Designing a minibinder for a LuxR family response regulator

The target is a response regulator of the LuxR family from Nitrospirota, and the sequence used here may cover just one domain of it. The binding site is a largely helical surface with a short loop beside it.

Target sequence: MSGTLAMDACQDLPPAKADVRILLADDHALLRRGLREFLRDFLVEDGLTPDIVETTSARHAIDHIRTGAWDLVILDLNLPDMPGLEVLRILKSLRPALPVLVVSIYAEEHYSARAIRAGALGYLTKERGPQELRLAVSRILQGGHYLPSPETEHSLDEGPHRNGSSPDTLPATLSDREIEVLQWIAQGRRLTEIAEQLNLSIKTVSTYRSRLLIKLGMRTTAELIRYALDQQLV

Starting minibinder, 81 residues: SKYALFYVFKYLSELLKPPSEKFDKAIKKFKKLMEEFNLSEKEKKVLEKFIKYAEDLKKKGGKADEKELEKLGDEFIEAYR

Structure prediction before any mutation:
């Protein structure tokens, strides 16, 4: 009989809390919406009760991680206010056991190794289909990894070899932002386009290009492009 | 299905990307979704709105408006449910 307490004694608990809580950090509204709806639907199909919280900035993502409990973060490397690998390092510093799946427009082979070394459990490009996203999320929630290649698995120890040739794909002295700029240069983007994409001034992008030239021992943008192509950054 | 839902939003987002020839590619992708998935009549009507929107933008040389695309996405979700 109803009415003895706000809920029947010994009966129902309040509506079940979400049994999986996911932070989705991505600044692309339409893609983020499709991701959210897809995640919700397949997690419900898998018998889970998802709570998916969205954020569009690194600062808010960090605040969420500080103040709440999370089962997974899905992190876009291209957030407007902070380099994505820096965000990843901060999140892992705050919550070392927190699973993070990185989703990025950047080529898997070069960014994935750095993301895995920084503590990500998986890395996907945005060009991958929903089947791979579902597989990645499912594996990570079960305590596994979603790694893009066997060579990436070896990079958990530092300095993996790709294609059997020895050099690190990228010098350890390149900053995360320098790597981002190099990737866009490798795609043949003009500095103005890179500045717009990264929300930087053209002067700042030019400074990063100059640093790349110095650190890589090169003199021209054409050499940077060739280097990036030889390293399969695209 | 939920896979169609994912692709709908992905293809809507592509309308925001330069260059303008992306409209033809998006139109083809929406038409292919209608062929490959067993969509409800409501879902099909919403996809036809997407195609019309893209065709109008292509014809007039306009830019996609993110707020309008979000409204179209909401319409698809409502039809999907």
């Amino acid at each position: 009989m109803s009415g003895t307490l706000a809920m029947d004694a010994c009966q129902d608990l309040p509506p079940a809390k979400a049994d999986v809580r996911i932070l989705l950090a991505d600044d692309h509204a339409l893609l983020r919406r499709g991701l959210r709806e897809f995640l919700r639907d397949f997690l419900v199909e898998d018998g889970l009760t998802p709570d998916i919280v969205e954020t569009t900035s690194a600062r808010h993502a960090i605040d969420h991680i500080r103040t709440g409990a999370w089962d997974l973060v899905i992190l876009d490397l291209n957030l407007p206010d902070m380099p994505g690998l820096e965000v990843l390092r901060i999140l892992k510093s705050l919550r070392p056991a927190l699973p993070v799946l990185v989703v990025s427009i950047y080529a898997e082979e070069h960014y994935s190794a750095r993301a895995i070394r920084a503590g990500a459990l998986g890395y996907l490009t945005k060009e991958r289909g929903p089947q791979e996203l579902r597989l990645a999320v499912s594996r990570i929630l079960q305590g596994g990894h979603y790694l893009p290649s066997p060579e990436t698995e070896h990079s958990l120890d530092e300095g993996p070899h790709r294609n059997g040739s020895s050099p690190d794909t990228l010098p350890a002295t390149l900053s995360d932002r320098e790597i981002e700029v190099l990737q866009w240069i490798a795609q043949g983007r003009r500095l103005t386009e890179i500045a717009e994409q990264l929300n930087l001034s053209i002067k700042t992008v030019s400074t990063y290009r100059s640093r790349l030239l110095i650190k890589l021992g090169m003199r021209t943008t054409a050499e940077l492009i060739r280097y990036a192509l030889d390293q399969q950054l695209v | 299905s939920k896979y169609a839902l994912f692709y709908v939003f992905k293809y809507l987002s592509e309308l925001l990307k330069p260059p303008s020839e992306k409209f033809d590619k998006a139109i083809k992708k929406f038409k292919k979704l209608m062929e490959e998935f067993n969509l409800s009549e409501k879902e099909k009507k919403v996809l036809e709105k997407f195609i019309k929107y893209a065709e109008d933008l292509k014809k007039k040389g306009g830019k996609a408006d993110e707020k309008e695309l979000e409204k179209l996405g909401d319409e698809f979700i409502e039809a999907y449910r």

The site offers nonpolar surface at Leu30, Leu31, Phe38 and Pro130, mixed with basic Arg33 and Arg134 and acidic Glu37, Asp41 and Glu45. Its loop runs from Lys126 to Gly129. The binder meets it with helices 1 and 4.

Each design is made from the running best and compared with it. All the structures, and every gain, loss or tie, are computational estimates rather than measurements.

1. What happens on changing lysine 2 to tryptophan and leucine 5 to lysine? In helix 1, Lys2 touches target Phe38, Asp41 and Phe42, pairs with Glu45 and sits near the like charge of Arg134, while Leu5 rests on target Glu37. The design ranks lower. Lys5 forms salt bridges with target Glu37 and Asp41, but the Glu45 bridge goes, as do hydrogen bonds from binder Tyr3 and Tyr80. Those losses may outweigh the new pairings.

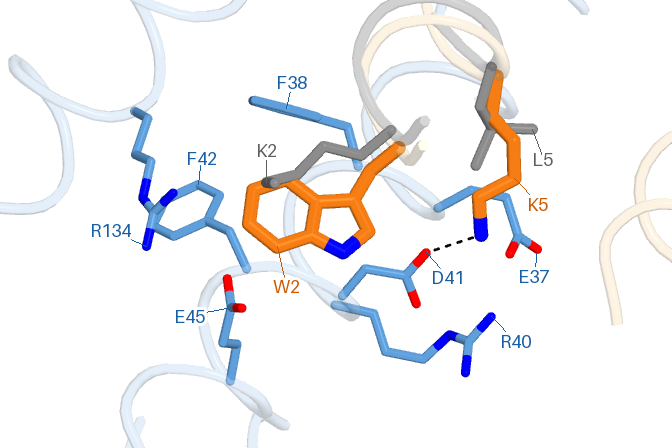
Lysine 2 to tryptophan and leucine 5 to lysine near target Glu37, Asp41 and Glu45, with the old binder laid onto the new pose, old side chains gray, new ones orange and target residues blue. Each close-up shows one of several predicted models, with close polar atoms joined by dashes; the description keeps to bonds found in a majority of the models.

2. How about phenylalanine 6 to tyrosine with phenylalanine 9 to asparagine? Phe6 lies against target Phe38, Pro130 and Leu133, and Phe9 covers target Leu30, Arg33 and Gly34. Predicted binding is far weaker. No reliable pose emerges, so contacts cannot tell us which replacement is responsible.

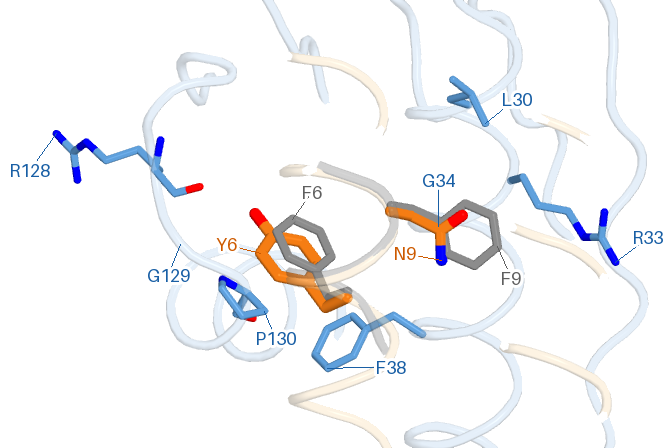
Phenylalanine 6 to tyrosine and phenylalanine 9 to asparagine, laid onto the earlier pose near target Leu30, Phe38 and Pro130.

3. What comes of phenylalanine 6 to methionine and tyrosine 7 to leucine? Both rings touch target Pro130, with Phe6 also reaching Phe38 and Leu133. This pair ranks lower. The new side chains keep those partners, and Met6 adds target Leu35, so the contacts alone do not explain the drop. Flat rings may fit here more snugly.

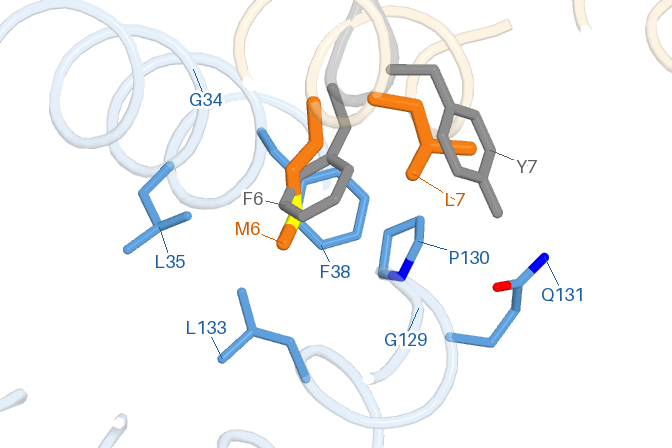
Phenylalanine 6 to methionine and tyrosine 7 to leucine beside target Leu35, Phe38 and Pro130.

4. Where do leucine 5 to arginine and glutamate 70 to leucine lead? Leu5 contacts target Glu37, and Glu70, in helix 4, contacts target Leu30. The design ranks far lower. Arg5 pairs with target Asp41 and Leu70 spreads over target Ala29, Leu30 and Arg33, but the binder shifts and its Tyr3 loses a hydrogen bond to target Arg134. The rearrangement may cost more than the new contacts return.

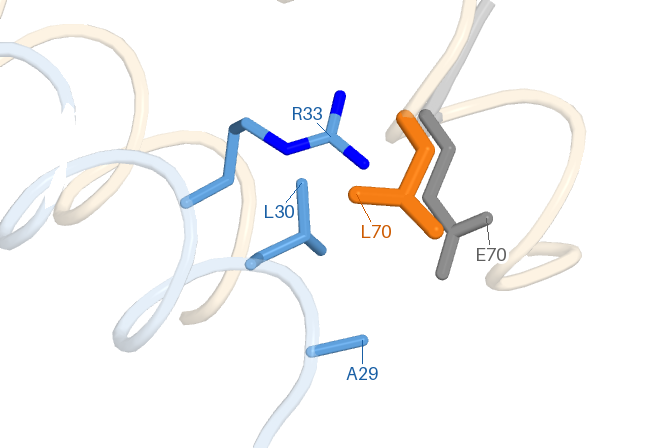
Glutamate 70 to leucine near target Ala29, Leu30 and Arg33, with the old binder laid onto the new pose.

5. What about lysine 2 to proline with glutamate 70 to methionine? Lys2 pairs with target Glu45 close to Arg134, and Glu70 leans on target Leu30. Predicted binding is stronger, and this becomes the running best. Pro2 touches target Phe38, Asp41 and Glu45, Met70 covers target Ala29, Leu30 and Arg33, and binder Leu16 now reaches Leu30 too. Proline suits the start of a helix and removes a possible repulsion, while methionine adds nonpolar contact, so either could contribute.

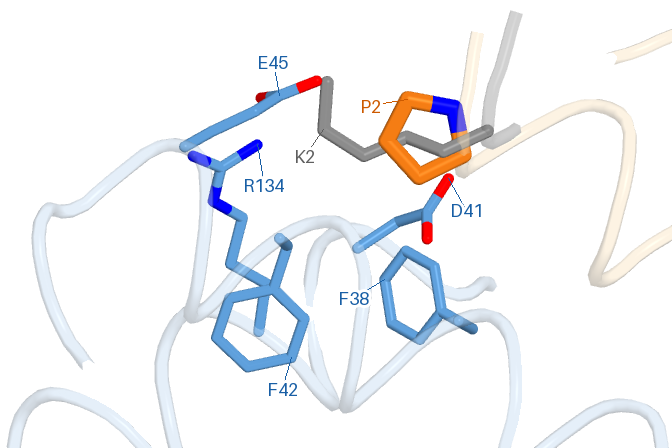
Lysine 2 to proline beside target Phe38, Asp41, Glu45 and Arg134.

6. With Pro2 and Met70 carried forward, how do leucine 16 to tryptophan and glutamate 66 to tyrosine fare? Leu16 rests on target Leu30, while Glu66 only grazes target Ala29 and Leu30. The result ranks far lower. Tyr66 meets Ala29, but Trp16 merely brushes target His28, and binder Ser13 and Met70 lose contacts. The larger rings may disturb the fit around target Leu30.

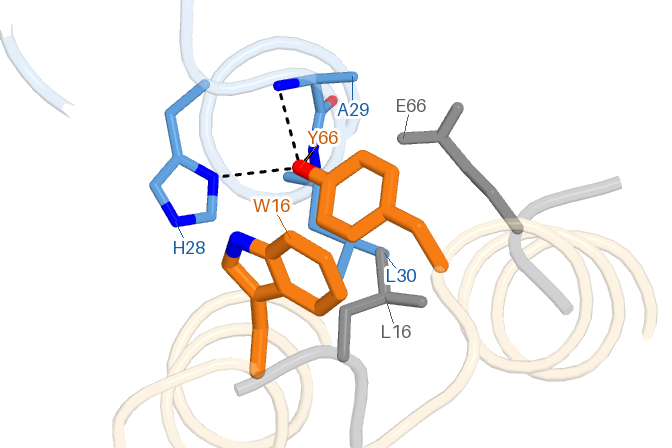
Leucine 16 to tryptophan and glutamate 66 to tyrosine around target His28, Ala29 and Leu30.

7. What follows from tyrosine 3 to phenylalanine and aspartate 74 to asparagine? Tyr3 touches target Phe38, Pro130 and Gln131 and hydrogen bonds to Arg134, while Asp74 forms a salt bridge with target Arg33. Predicted binding is about the same, so the running best stays. Phe3 keeps the ring contacts and Asn74 hydrogen bonds to Arg33, suggesting that neither the hydroxyl nor the charge is essential.

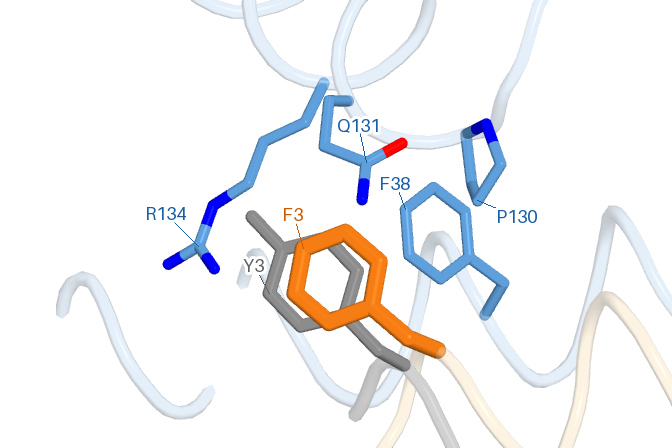
Tyrosine 3 to phenylalanine among target Phe38, Pro130, Gln131 and Arg134.

8. How does helix 4 take glutamate 66 to aspartate and isoleucine 77 to arginine? Glu66 skims target Ala29 and Leu30, and Ile77 lies against target Glu37. Predicted binding is much weaker. Asp66 remains peripheral, Arg77 gains a salt bridge with Glu37, and binder Pro2 loses touch with target Glu45. These changes do not readily explain so large a fall.

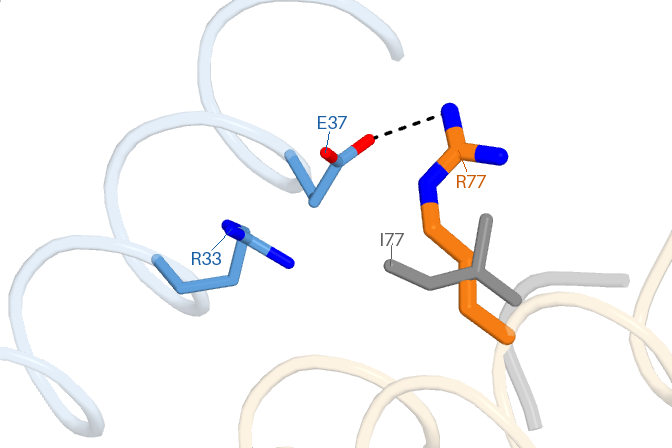
Isoleucine 77 to arginine beside target Arg33 and Glu37.

9. What is the effect of serine 13 to threonine with methionine 70 to glutamate? Ser13 touches target Leu30 and Leu31, and Met70 spans target Ala29, Leu30 and Arg33. The design ranks lower. Thr13 hydrogen bonds to the Leu31 backbone, but Glu70 reaches only Leu30, and binder Lys10 and Leu16 lose their leucine contacts. This fits a useful role for Met70, though threonine may share the blame.

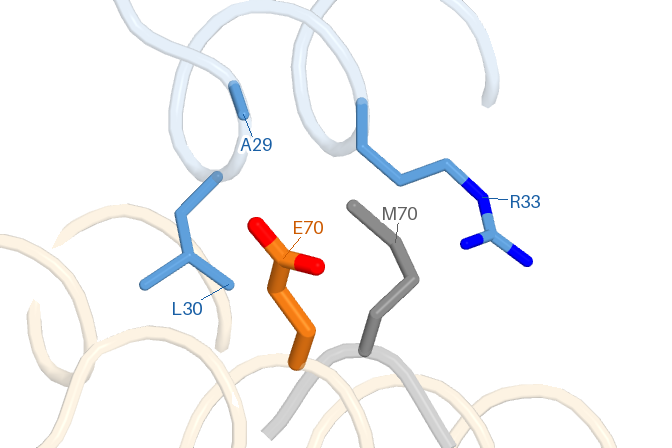
Methionine 70 to glutamate beside target Ala29, Leu30 and Arg33.

10. How do phenylalanine 6 to tyrosine and proline 18 to asparagine fare? In the running best, Phe6 sits against target Leu35, Phe38 and Pro130, while Pro18, in a binder loop, makes no lasting contact. The design ranks higher and becomes the running best. Tyr6 keeps the ring's partners and hydrogen bonds to the backbone of target Arg128, and binder Leu12 reaches target Leu30. The new bond is a plausible cause, although Asn18 could act indirectly. In hindsight, Asn9 looks the likelier problem in design 2.

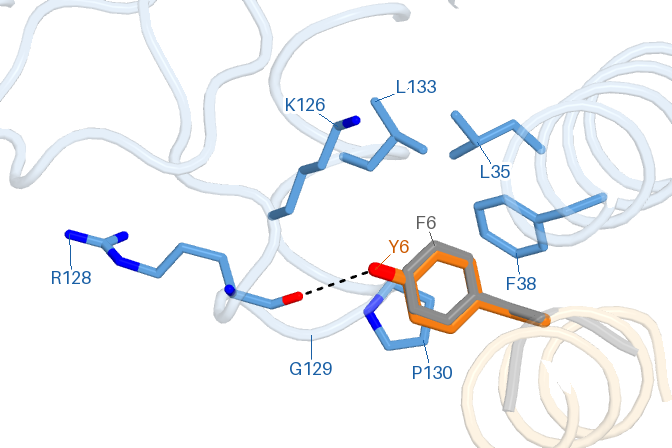
Phenylalanine 6 to tyrosine among target Leu35, Phe38, Arg128 and Pro130.

11. With Tyr6 and Asn18 also carried forward, what do phenylalanine 9 to tyrosine and lysine 25 to arginine do? Phe9 covers target Leu30, Arg33 and Gly34, and Lys25, in helix 2, has no regular target partner. The ranking is essentially level, and neither replacement is kept. Tyr9 covers the same residues and Arg25 stays out of the interface, so the ring is probably what counts at position 9.

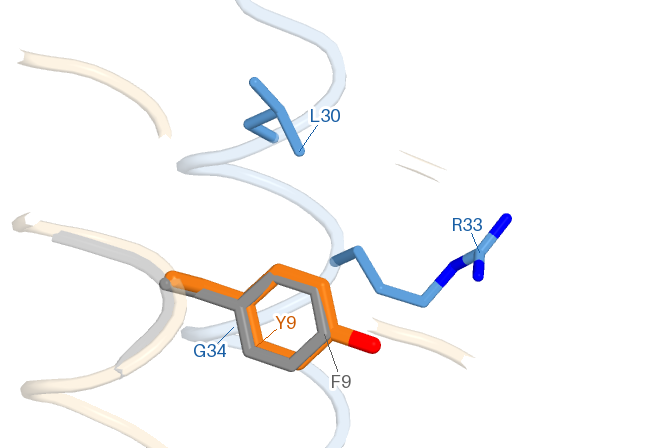
Phenylalanine 9 to tyrosine against target Leu30, Arg33 and Gly34.

12. What about serine 13 to asparagine, again with lysine 25 to arginine? Ser13 now touches only target Leu31, and Lys25 lies outside the interface. Predicted binding hardly changes, and the running best stands. Asn13 keeps the Leu31 contact while binder Lys10 loses its own, suggesting some tolerance here.

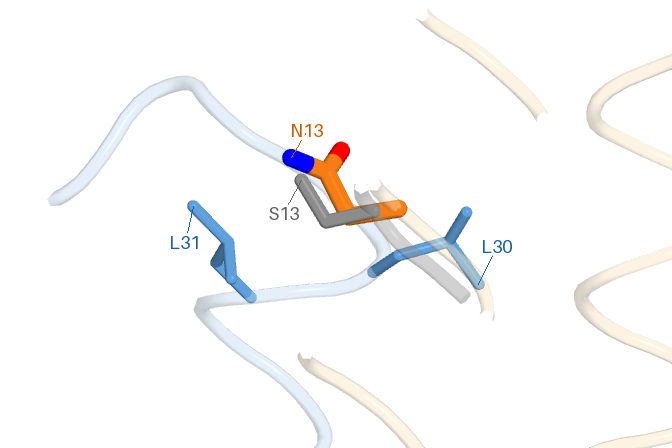
Serine 13 to asparagine near target Leu30 and Leu31.

13. What happens with tyrosine 6 to valine and leucine 69 to methionine? Tyr6 contacts target Leu35, Phe38 and Pro130 and bonds to the Arg128 backbone, while Leu69 touches target Leu30. This design ranks far lower. Met69 retains Leu30, but Val6 loses both Leu35 and the hydrogen bond. Valine is probably too short for this space, though its effect is not isolated.

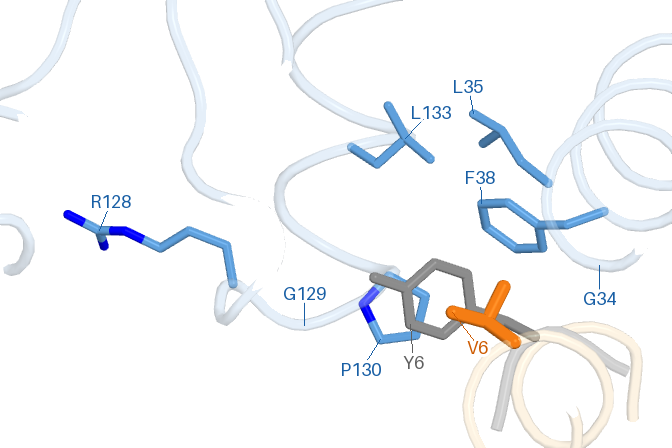
Tyrosine 6 to valine among target Leu35, Phe38, Arg128 and Pro130.

14. Where do tyrosine 7 to glutamate and phenylalanine 9 to tyrosine leave the binder? Tyr7 rests on target Pro130, and Phe9 on target Leu30, Arg33 and Gly34. Predicted binding is weaker. Both positions keep their partners, but binder Tyr6 loses its bond to target Arg128. Since Tyr9 is tolerated in design 11, suspicion falls on Glu7, which puts a charge against nonpolar proline.

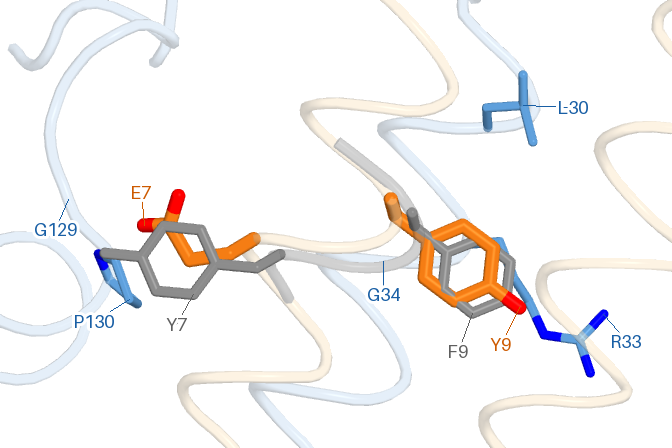
Tyrosine 7 to glutamate and phenylalanine 9 to tyrosine near target Leu30, Arg33 and Pro130.

15. How about serine 13 to asparagine with glutamate 14 to glutamine? Ser13 meets target Leu31, and Glu14 has no persistent contact. The design roughly ties with the running best and is not kept. As in design 12, Asn13 holds on to Leu31 while binder Lys10 lets go. Gln14 finds no partner, so charge there seems to matter little.

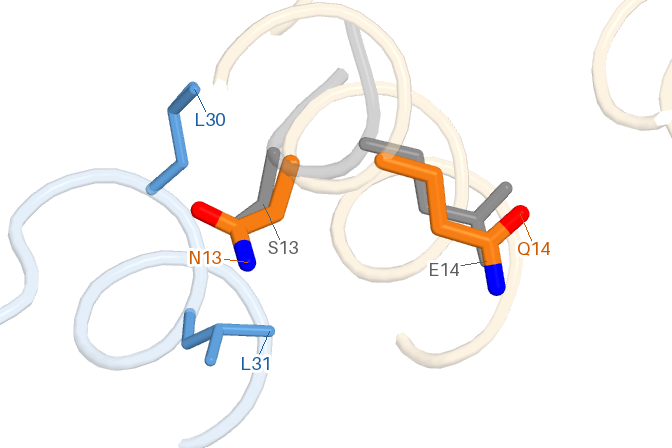
Serine 13 to asparagine and glutamate 14 to glutamine, shown with target Leu30 and Leu31.

16. What comes of phenylalanine 9 to valine and methionine 70 to valine? Both old residues touch target Leu30 and Arg33, with Phe9 also on Gly34 and Met70 on Ala29. The pair ranks lower. Val9 loses Arg33, Val70 only grazes it, and binder Pro2 slips from target Asp41 and Glu45. Binder Lys10 gains a hydrogen bond to the backbone of target Glu127, which apparently cannot offset the reduced coverage.

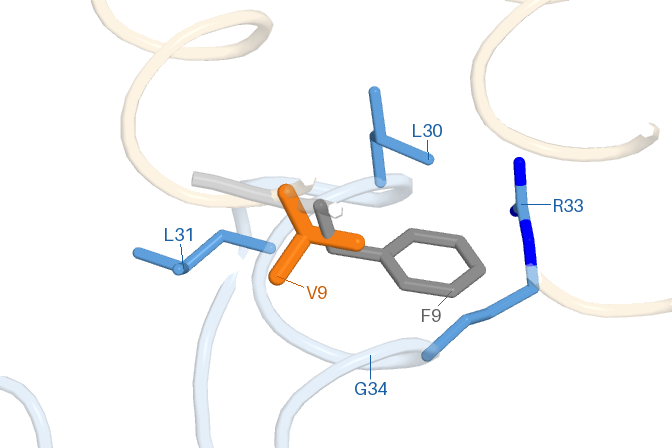
Phenylalanine 9 to valine near target Leu30, Leu31, Arg33 and Gly34.

The overall best is design 10, which ranks far higher than the start and has a confidently predicted interface. It carries lysine 2 to proline, phenylalanine 6 to tyrosine, proline 18 to asparagine and glutamate 70 to methionine.

Final sequence: SPYALYYVFKYLSELLKNPSEKFDKAIKKFKKLMEEFNLSEKEKKVLEKFIKYAEDLKKKGGKADEKELMKLGDEFIEAYR

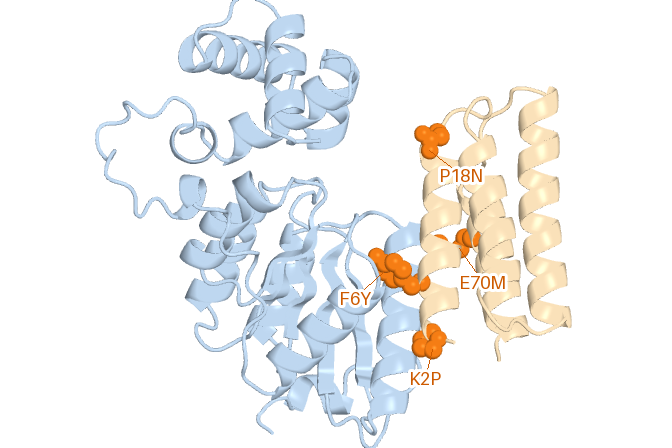
The final complex, with the target pale blue, the binder pale orange and side chains that differ from the start as orange spheres.

The predictions favor an aromatic face on binder helix 1. Position 6 does best with tyrosine, whose ring meets target Leu35, Phe38 and Pro130 while its hydroxyl can reach the Arg128 backbone. Positions 3 and 9 appear to accept phenylalanine or tyrosine, and tyrosine is preferred at 7. Around target Leu30, the favored binder places leucines at 12, 16 and 69 and methionine at 70. Proline suits position 2, serine or asparagine serves at 13, and aspartate or asparagine at 74 can engage target Arg33. Because replacements come in pairs, these individual preferences remain inferences.

The predictions argue against giving up the rings at binder positions 6, 7 and 9, or adding bulky ones at 16 and 66 together. They also favor keeping Leu5 and Ile77 against target Glu37: every design with a positive charge at either position gains a salt bridge and still ranks lower.